The surface this binder covers is a largely hydrophobic patch on a PAS domain-containing protein from Kiloniella. Leucine, isoleucine and phenylalanine side chains from several strands and loops form its middle, with prolines, glycines and a few acidic residues around the edge.

Target sequence: MFDHWLSLPREGVLPLRSAFFPEKVPQILPSLIIYEMVAKDFIRFRLAGTAVRERMGFDPTGENYLNYVADERKEKASQSFFSVVQQPCGMRVVSNHGMSTGRKMFLEVFMLPLENDMSPNPIVLCQSNEIKPLGEEHFPDNARLENITIVRRDFIDIGAGVSDFKD

The starting design is a helical minibinder of 79 residues: MTEKEKEYQRRAERFFELLERMAEEGYVPEEDLDEMEELLEELIEDGDIDEMDREFYELLSRFVQMAKRFHEEKRKRNQ

Co-folded model of the target and the binder:
């Protein structure tokens, strides 16, 4: 099961490259997510691009990311987001989105910390892209996101070291 | 595709290549941050860029400046 992500088509380069450079000039906002770190138990979607909303089946703006995380995993998920803004460091996540129809999607999420000049709550800037098997097409269905499961996390040293967070 | 559009695409591709390298290596060296800064300045100055894309590049510019500050602080501690 964990090898499913590794079996997805790519040319020996991480899926991040395909997510940033479509065949034409990139449309950056469709894959963008901005989170606001309101509290340990409230990670607010401040912005979700059109591709993100279509993929989730609803507009999550204003919602708490932790609502989609299993109760026993919420603390770990929160700690990982806070590691990004407190260390600070980047984070790359591979996740599995469970949909209301039983369909599962793998995503690669790239997270960077930002200061918030509008409030003391830090911001996480994300790009989130679906990892699709070669030849598989995404067809619109009425599925809605029900749960998020983390497959792996990798922290990125931006000059201040990385968290020693354990999953 | 116009020459201006080719130049924009070349700069955007290089910028995202550097981001991808950062993600793959789990680390961003200061020289890559310097190049990212220069690329972002050019991308932001492009007259035909979508305003929302410009805002995204401006957010990334804030990130680059923050990361450069950490590299500068690390050098000071090591002296």
């Amino acid at each position: 099961m964990f090898d499913h992500w590794l079996s997805l088509p790519r040319e020996g380069v991480l899926p991040l490259r395909s997510a940033f450079f479509p065949e034409k000039v990139p449309q950056i906002l469709p894959s963008l997510i901005i989170y606001e770190m309101v509290a340990k138990d409230f990670i607010r979607f401040r912005l979700a691009g059109t591709a993100v909303r279509e993929r989730m089946g609803f507009d999550p703006t204003g919602e708490n990311y932790l609502n989609y995380v299993a109760d026993e995993r919420k603390e770990k998920a929160s700690q990982s987001f806070f590691s990004v803004v407190q260390q600070p460091c980047g984070m790359r996540v591979v996740s599995n989105h469970g949909m209301s129809t039983g369909r599962k999607m793998f995503l690669e999420v790239f997270m960077l910390p930002l200061e918030n000049d509008m409030s003391p709550n830090p911001i996480v800037l994300c790009q989130s892209n679906e990892i699709k098997p070669l030849g598989e097409e995404h067809f619109p269905d009425n599925a809605r996101l029900e749960n998020i499961t983390i497959v792996r996390r990798d922290f990125i040293d931006i000059g201040a070291g990385v968290s020693d967070f354990k999953d | 595709m116009t020459e201006k559009e080719k130049e924009y695409q070349r700069r955007a591709e290089r910028f995202f290549e550097l981001l991808e390298r950062m993600a793959e290596e789990g680390y961003v060296p200061e020289e890559d941050l310097d190049e990212m800064e220069e690329l972002l300045e050019e991308l932001i100055e492009d007259g035909d860029i979508d305003e929302m894309d410009r805002e995204f590049y401006e957010l990334l510019s804030r990130f680059v400046q923050m990361a450069k500050r950490f590299h500068e602080e690390k050098r000071k501690r090591n002296q």

It meets the target with its first helix, the loop that follows, and its third helix. Every structure and binding outcome here is a computed prediction, and none has been measured. Each mutant is made from, and compared with, the best design so far, called the template. Substitutions are always in the binder.

Q: Does the E13S, F63W mutant lose or gain affinity relative to the template?

A: It is predicted to lose affinity. F63, on the third helix, sits against target L112, P113 and I158, and tryptophan keeps L112 and I158 but lets go of P113. Position 13, on the first helix, only grazes the target before and after. The bulkier ring may fit poorly, though the pairing leaves that unproven.

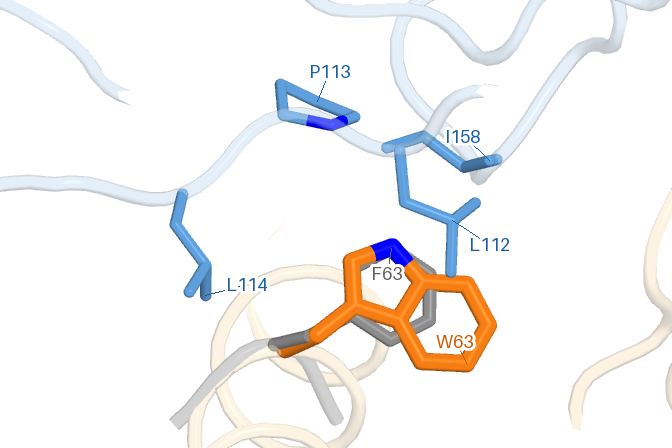
F63W beside target L112, P113, L114 and I158, with the old side chain gray, the new one orange and target residues blue. In every panel, a dashed line is a polar contact in that particular model; only those that persist from model to model count as bonds in the text.

Q: Does M22R with R69K compromise recognition of the target?

A: Yes, predicted recognition suffers badly, and the mutant cannot be placed reliably. In the template, first-helix M22 lies on target F110 and I156, and third-helix R69 forms a salt bridge with target E115. Lysine retains the positive charge, so putting arginine on a hydrophobic surface seems the likelier problem.

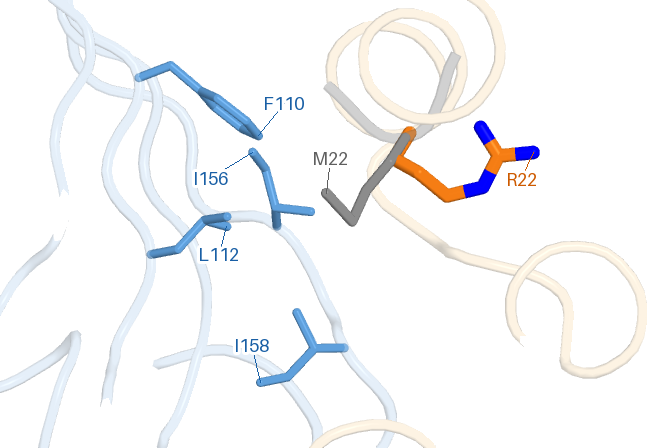
M22R overlaid on the template's pose, near target F110, L112, I156 and I158.

Q: How does F63Y change binding?

A: It sharply erodes predicted binding, leaving no trustworthy pose. The only addition is a hydroxyl on the ring that meets target L112, P113 and I158. Burying that group without a hydrogen-bond partner would be costly, and, as with tryptophan, there may be little room for anything beyond phenylalanine.

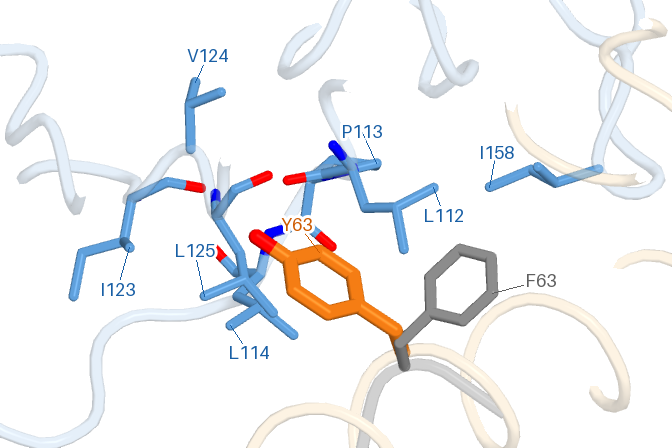
F63Y overlaid on the template's pose, among target residues including L112, P113, L114 and I158.

Q: Is affinity gained or lost with E24Q?

A: Neither, according to the prediction, so the template stays. E24 on the first helix just brushes target R92, while glutamine finds no lasting partner. Elsewhere, binder M52 picks up target V13. Any attraction between the glutamate and the arginine apparently counts for little.

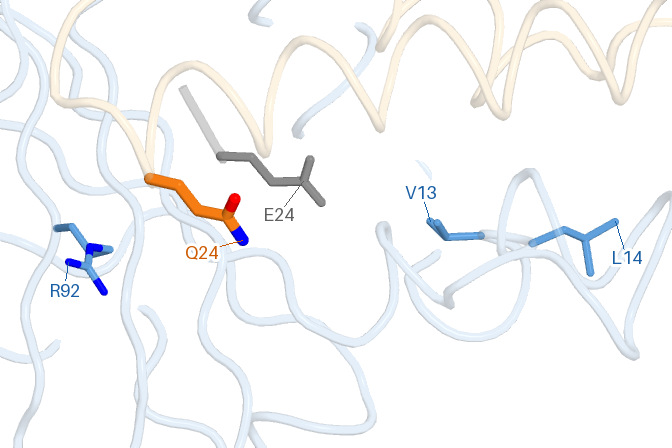
E24Q with target V13, L14 and R92.

Q: Is recognition impaired by E13D with F16K?

A: Yes, modelled recognition is weaker. F16 on the first helix rests against target I28, and lysine gives up that contact. Aspartate at 13 also loses a faint touch on target F21. Trading a hydrophobic ring for a charge probably matters more, but the two effects are not separated.

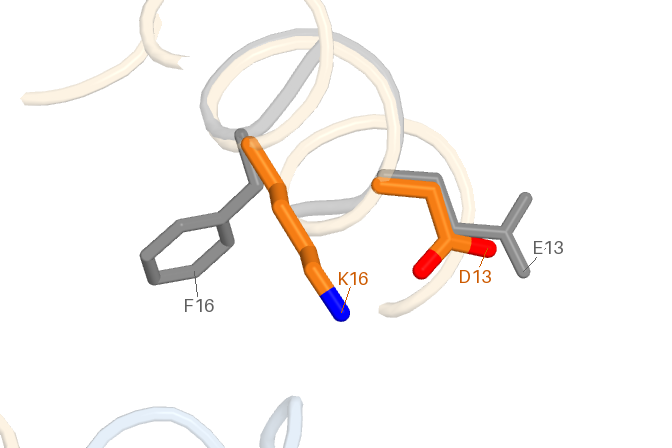
F16K and E13D, with the old binder overlaid on the new pose and no target residue near enough to draw.

Q: What do E17G and H71R do to binding?

A: They erode it in the prediction. Position 17 has no stable target contact either way, and arginine at 71, on the third helix, lies against target G159 as histidine did. Yet binder L19 loses target F110, and binder F70 loses G159. Glycine at 17 may loosen the first helix, although the contacts do not single out either substitution.

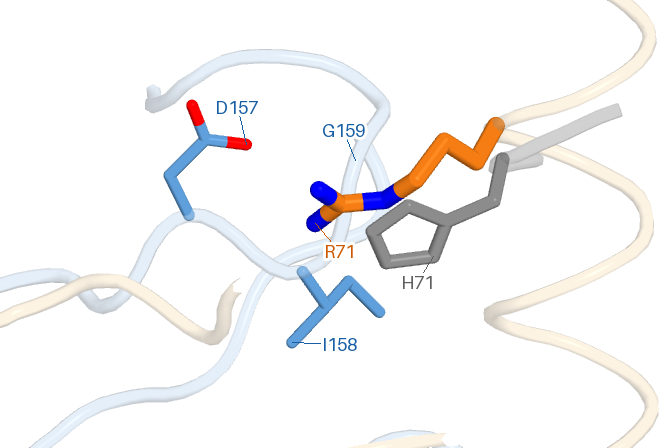
H71R next to target D157, I158 and G159.

Q: Does F56Y raise or lower affinity?

A: Predicted affinity drops steeply, and no dependable pose emerges. F56 on the third helix nestles among target I28, L32 and L125. None of those side chains can hydrogen-bond to a hydroxyl, which likely explains why so small an addition is so poorly tolerated.

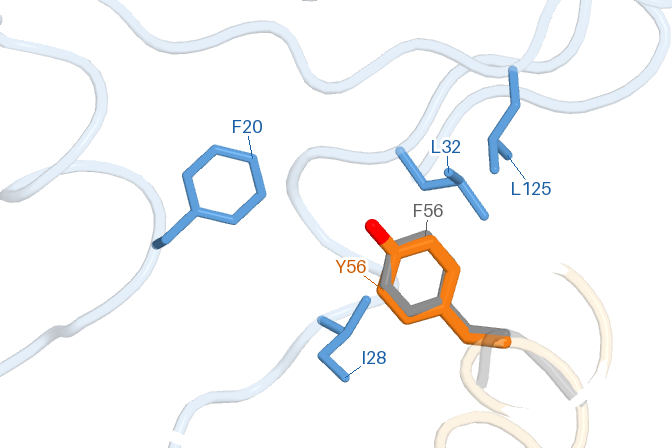
F56Y overlaid on the template's pose, with target F20, I28, L32 and L125.

Q: Does M22I compromise recognition?

A: Yes, severely in the model. Methionine reaches both target F110 and I156, whereas isoleucine hardly reaches I156 and misses F110. Binder Y27 also loses target D157, and a new contact between binder Y8 and target F21 does not compensate. Together with the arginine mutant, this suggests that position 22 needs a side chain that is long and flexible as well as nonpolar.

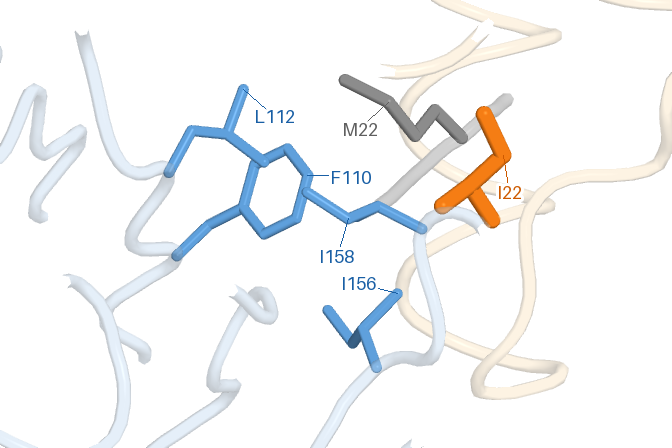
M22I with target F110, L112, I156 and I158.

Q: How does binding respond to E20I with F63Y?

A: Predicted binding erodes greatly, and the pose is uncertain. E20 on the first helix only skims target L16 and R17. F63Y alone already has this effect, so we learn only that isoleucine at 20 does not rescue it.

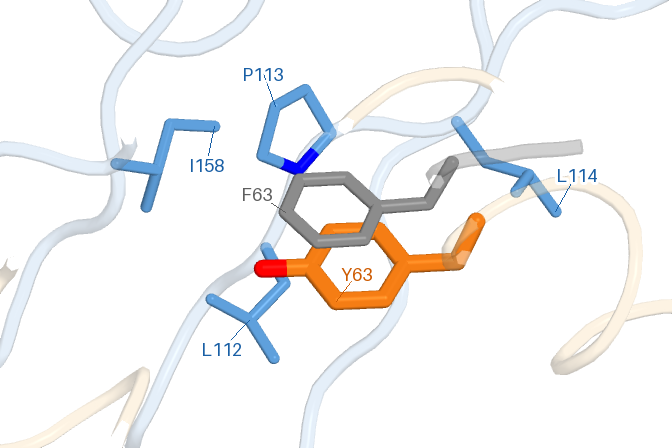
F63Y beside target L112, P113, L114 and I158.

Q: Does the F16M, V28G mutant gain or lose affinity?

A: It is expected to lose a great deal, with no convincing placement on the target. Binder F16 normally covers target I28. Binder V28, in the loop, leans on target I158 and makes a backbone-to-backbone hydrogen bond with target D157. Glycine could still form that bond, but it removes the side chain and may leave the loop too mobile. Either substitution could be responsible.

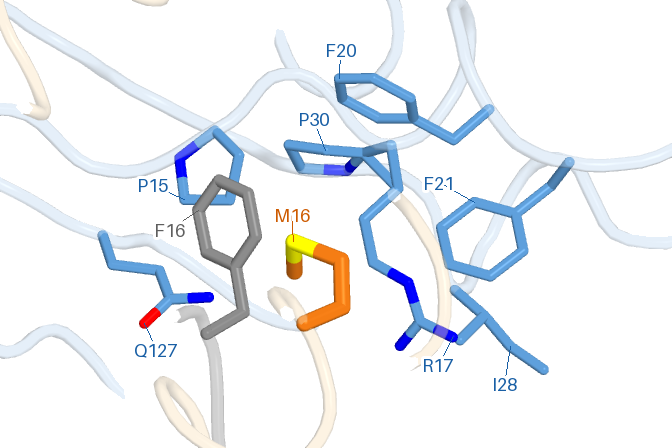
F16M with nearby target residues including F20, F21, I28 and P30.

Q: Does A23I interfere with recognition?

A: No, predicted recognition is essentially unaffected. Alanine on the first helix touches target F110, and isoleucine keeps that contact while adding I156. There seems to be room here, but filling it brings no clear benefit, and the template keeps alanine.

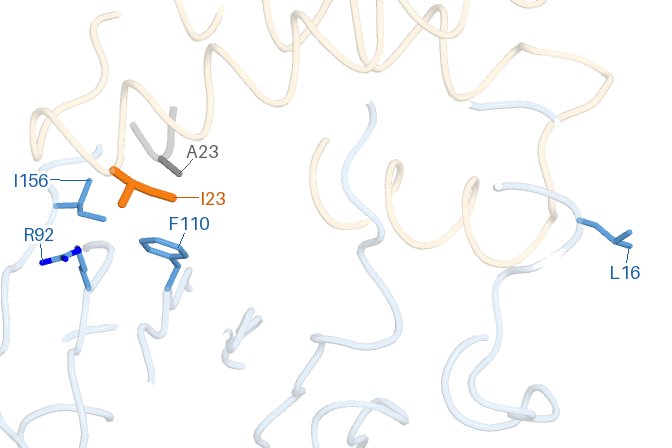
A23I with target L16, R92, F110 and I156.

Q: What effect do Y57I and A67M have on binding?

A: They erode predicted binding heavily. On the third helix, position 57 moves from target I28 to L29, and methionine presses on target I158, which alanine only grazes. The whole binder shifts: its F16 trades target I28 for L29 and L32, and its G26 and Y27 lose their hold on target D157. The larger side chain at 67 may push the binder out of place, though losing the tyrosine could also contribute.

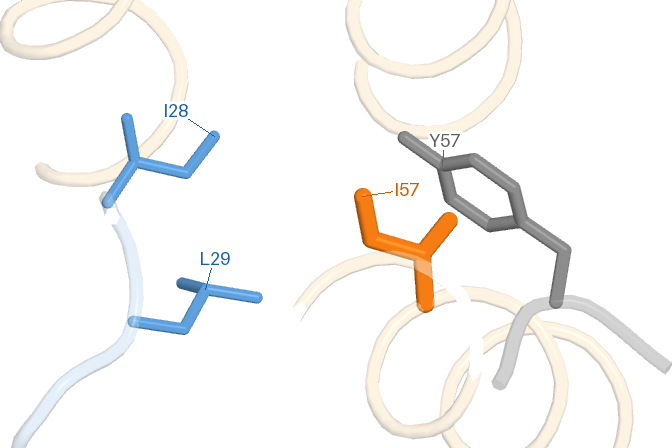
Y57I with target I28 and L29.

Q: Does L19I with L59Y add to affinity or take from it?

A: The mutant loses much of its predicted affinity, and the model cannot settle on a pose. In the template, first-helix L19 meets target F110, and third-helix L59 meets target L114. Isoleucine branches closer to the backbone, while tyrosine brings a bulky ring and a hydroxyl. Either could spoil a snug hydrophobic fit.

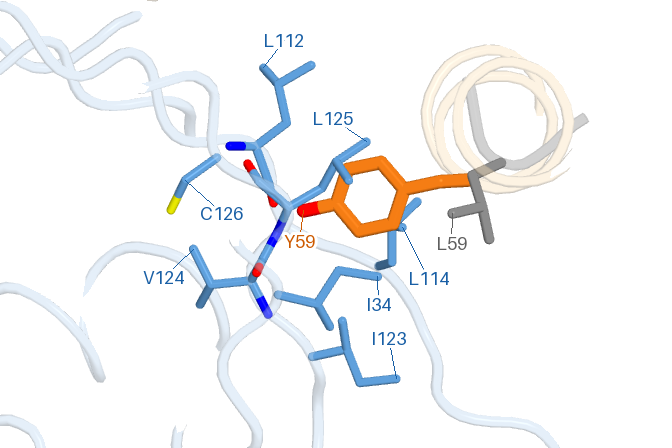
L59Y overlaid on the template's pose, near target residues including L112, L114 and L125.

Q: Does E13Q hamper recognition?

A: No, predicted recognition is about the same, and the substitution is not kept. Glutamine lightly touches target K24 and V25 instead of F21, and binder L19 slips off target F110. The charge at 13 looks dispensable, which points toward F63W and F16K as the costlier halves of the earlier pairs, though serine and aspartate are not tested alone.

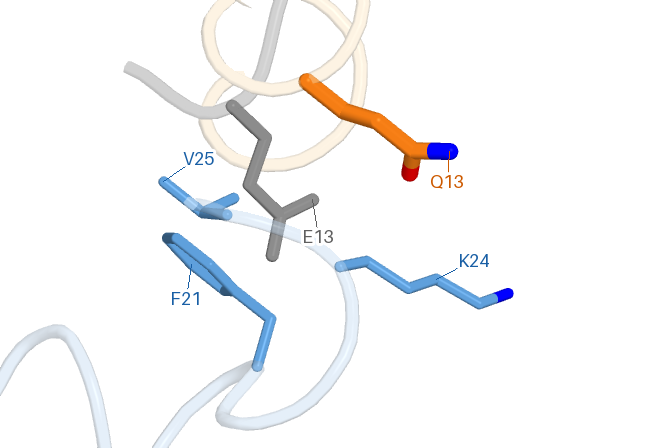
E13Q with target F21, K24 and V25.

Q: How do L19Y and L60M change binding?

A: Computed binding falls sharply, with no reliable pose. L19 rests on target F110, while L60 on the third helix only brushes target L112 and L125. Both mutants that replace L19 fare badly, hinting that leucine's shape matters, but each carries a second substitution that could be the cause.

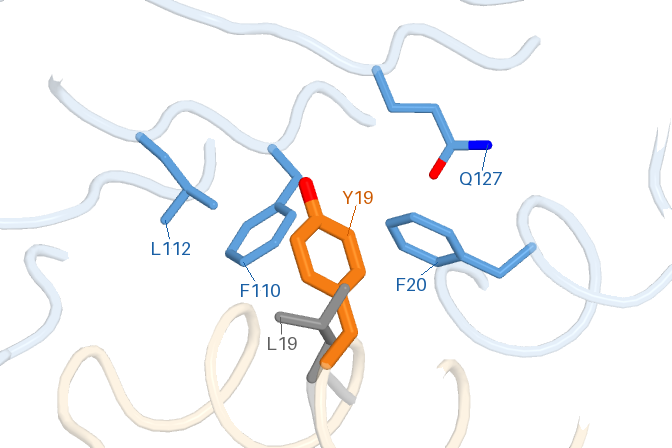
L19Y overlaid on the template's pose, with target F20, F110, L112 and Q127.

Q: Does F70H lose or gain affinity?

A: It gains predicted affinity and becomes the new template. Histidine, on the third helix, lies against the same target residues as phenylalanine: P88, G159 and A160. The only other difference is that binder L19 loses target F110, so the contacts do not explain the gain. A smaller, more polar ring may suit this loop-lined edge, where target backbone is close at hand.

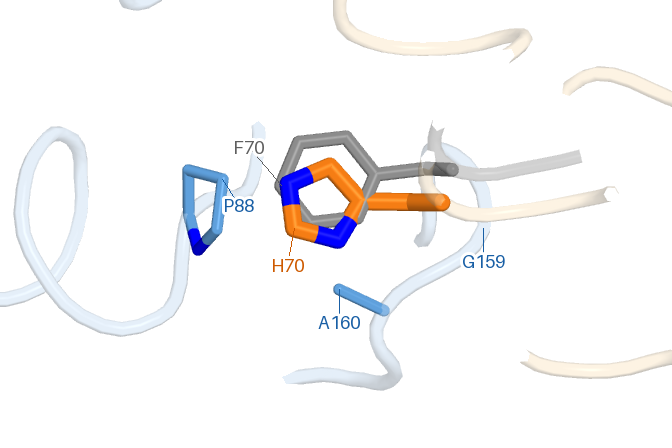
F70H with target P88, G159 and A160.

Q: Does M66L with K74R compromise recognition?

A: No, predicted recognition improves, and both third-helix substitutions join H70 in the template. Methionine touches only target P113, whereas leucine also reaches P88 and E115. Lysine just skims target G159, whereas arginine rests on it, hydrogen-bonds to its backbone and forms a salt bridge with target D157. Elsewhere, binder E13 gains target V25, and binder E58 gains target M1. Leucine's broader packing and arginine's ability to bond in several directions are both plausible causes, and the credit cannot be divided.

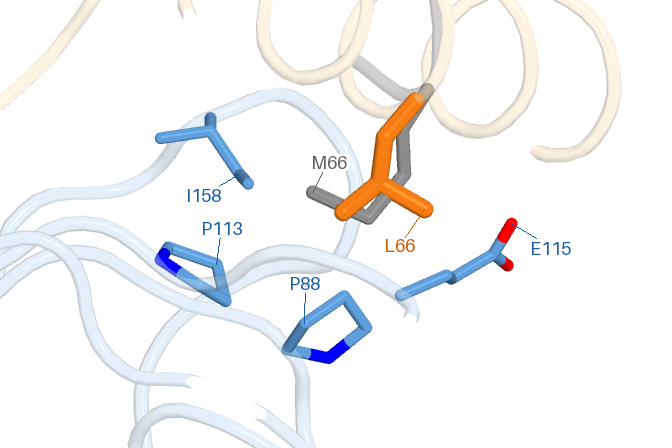
M66L with target P88, P113, E115 and I158.

Q: What happens to binding with D50E and A67V?

A: It erodes heavily in the prediction, and neither substitution is kept. In the loop before the third helix, position 50 loses its light touch on target P15. Valine at 67 meets target I158, as alanine does in this template, but the binder shifts. Its E13, D53 and E55 lose target V25, L16 and W5, respectively, while its F16 gains target F20. Both mutants that enlarge A67 move the binder, suggesting that space is tight there, although neither isolates the position.

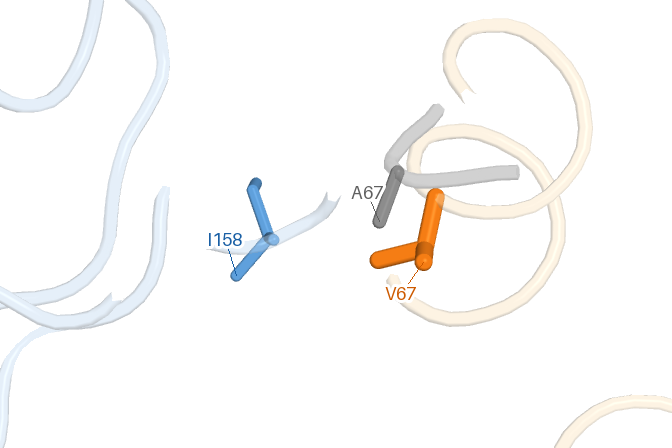
A67V against target I158.

The best design overall carries M66L, F70H and K74R. It is predicted to bind better than the start, with a confidently modelled interface: MTEKEKEYQRRAERFFELLERMAEEGYVPEEDLDEMEELLEELIEDGDIDEMDREFYELLSRFVQLAKRHHEERRKRNQ

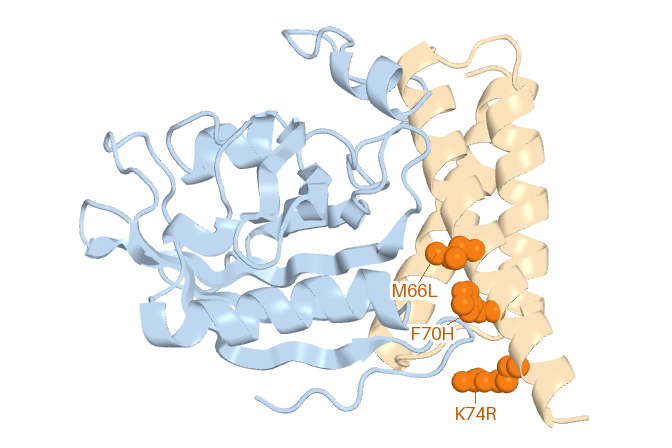
The final complex, with the target pale blue, the binder pale orange and the side chains that differ from the start as orange spheres.

So what does this target want from a binder? The predictions favor closely fitted hydrophobic side chains in the middle: phenylalanine at 56 against target I28, L32 and L125, phenylalanine at 63 against target L112, P113 and I158, and methionine at 22 across target F110 and I156. Evidence from paired substitutions also supports keeping binder F16, L19, V28 and L59, and a small alanine at 67.

Around the edge, the predictions favor histidine at 70, and leucine at 66 together with an arginine at 74 that reaches target D157 and G159. The final model also retains the salt bridges from binder R62 and R69 to target D117 and E115, and the backbone hydrogen bonds from binder G26 and V28 to target D157. Binder positions 13, 23 and 24 each tolerate a substitution without clear benefit. The changes to avoid are a hydroxyl on either central phenylalanine, isoleucine at 22 and, less certainly, a charge at 16 or 22 or extra bulk at 63 or 67.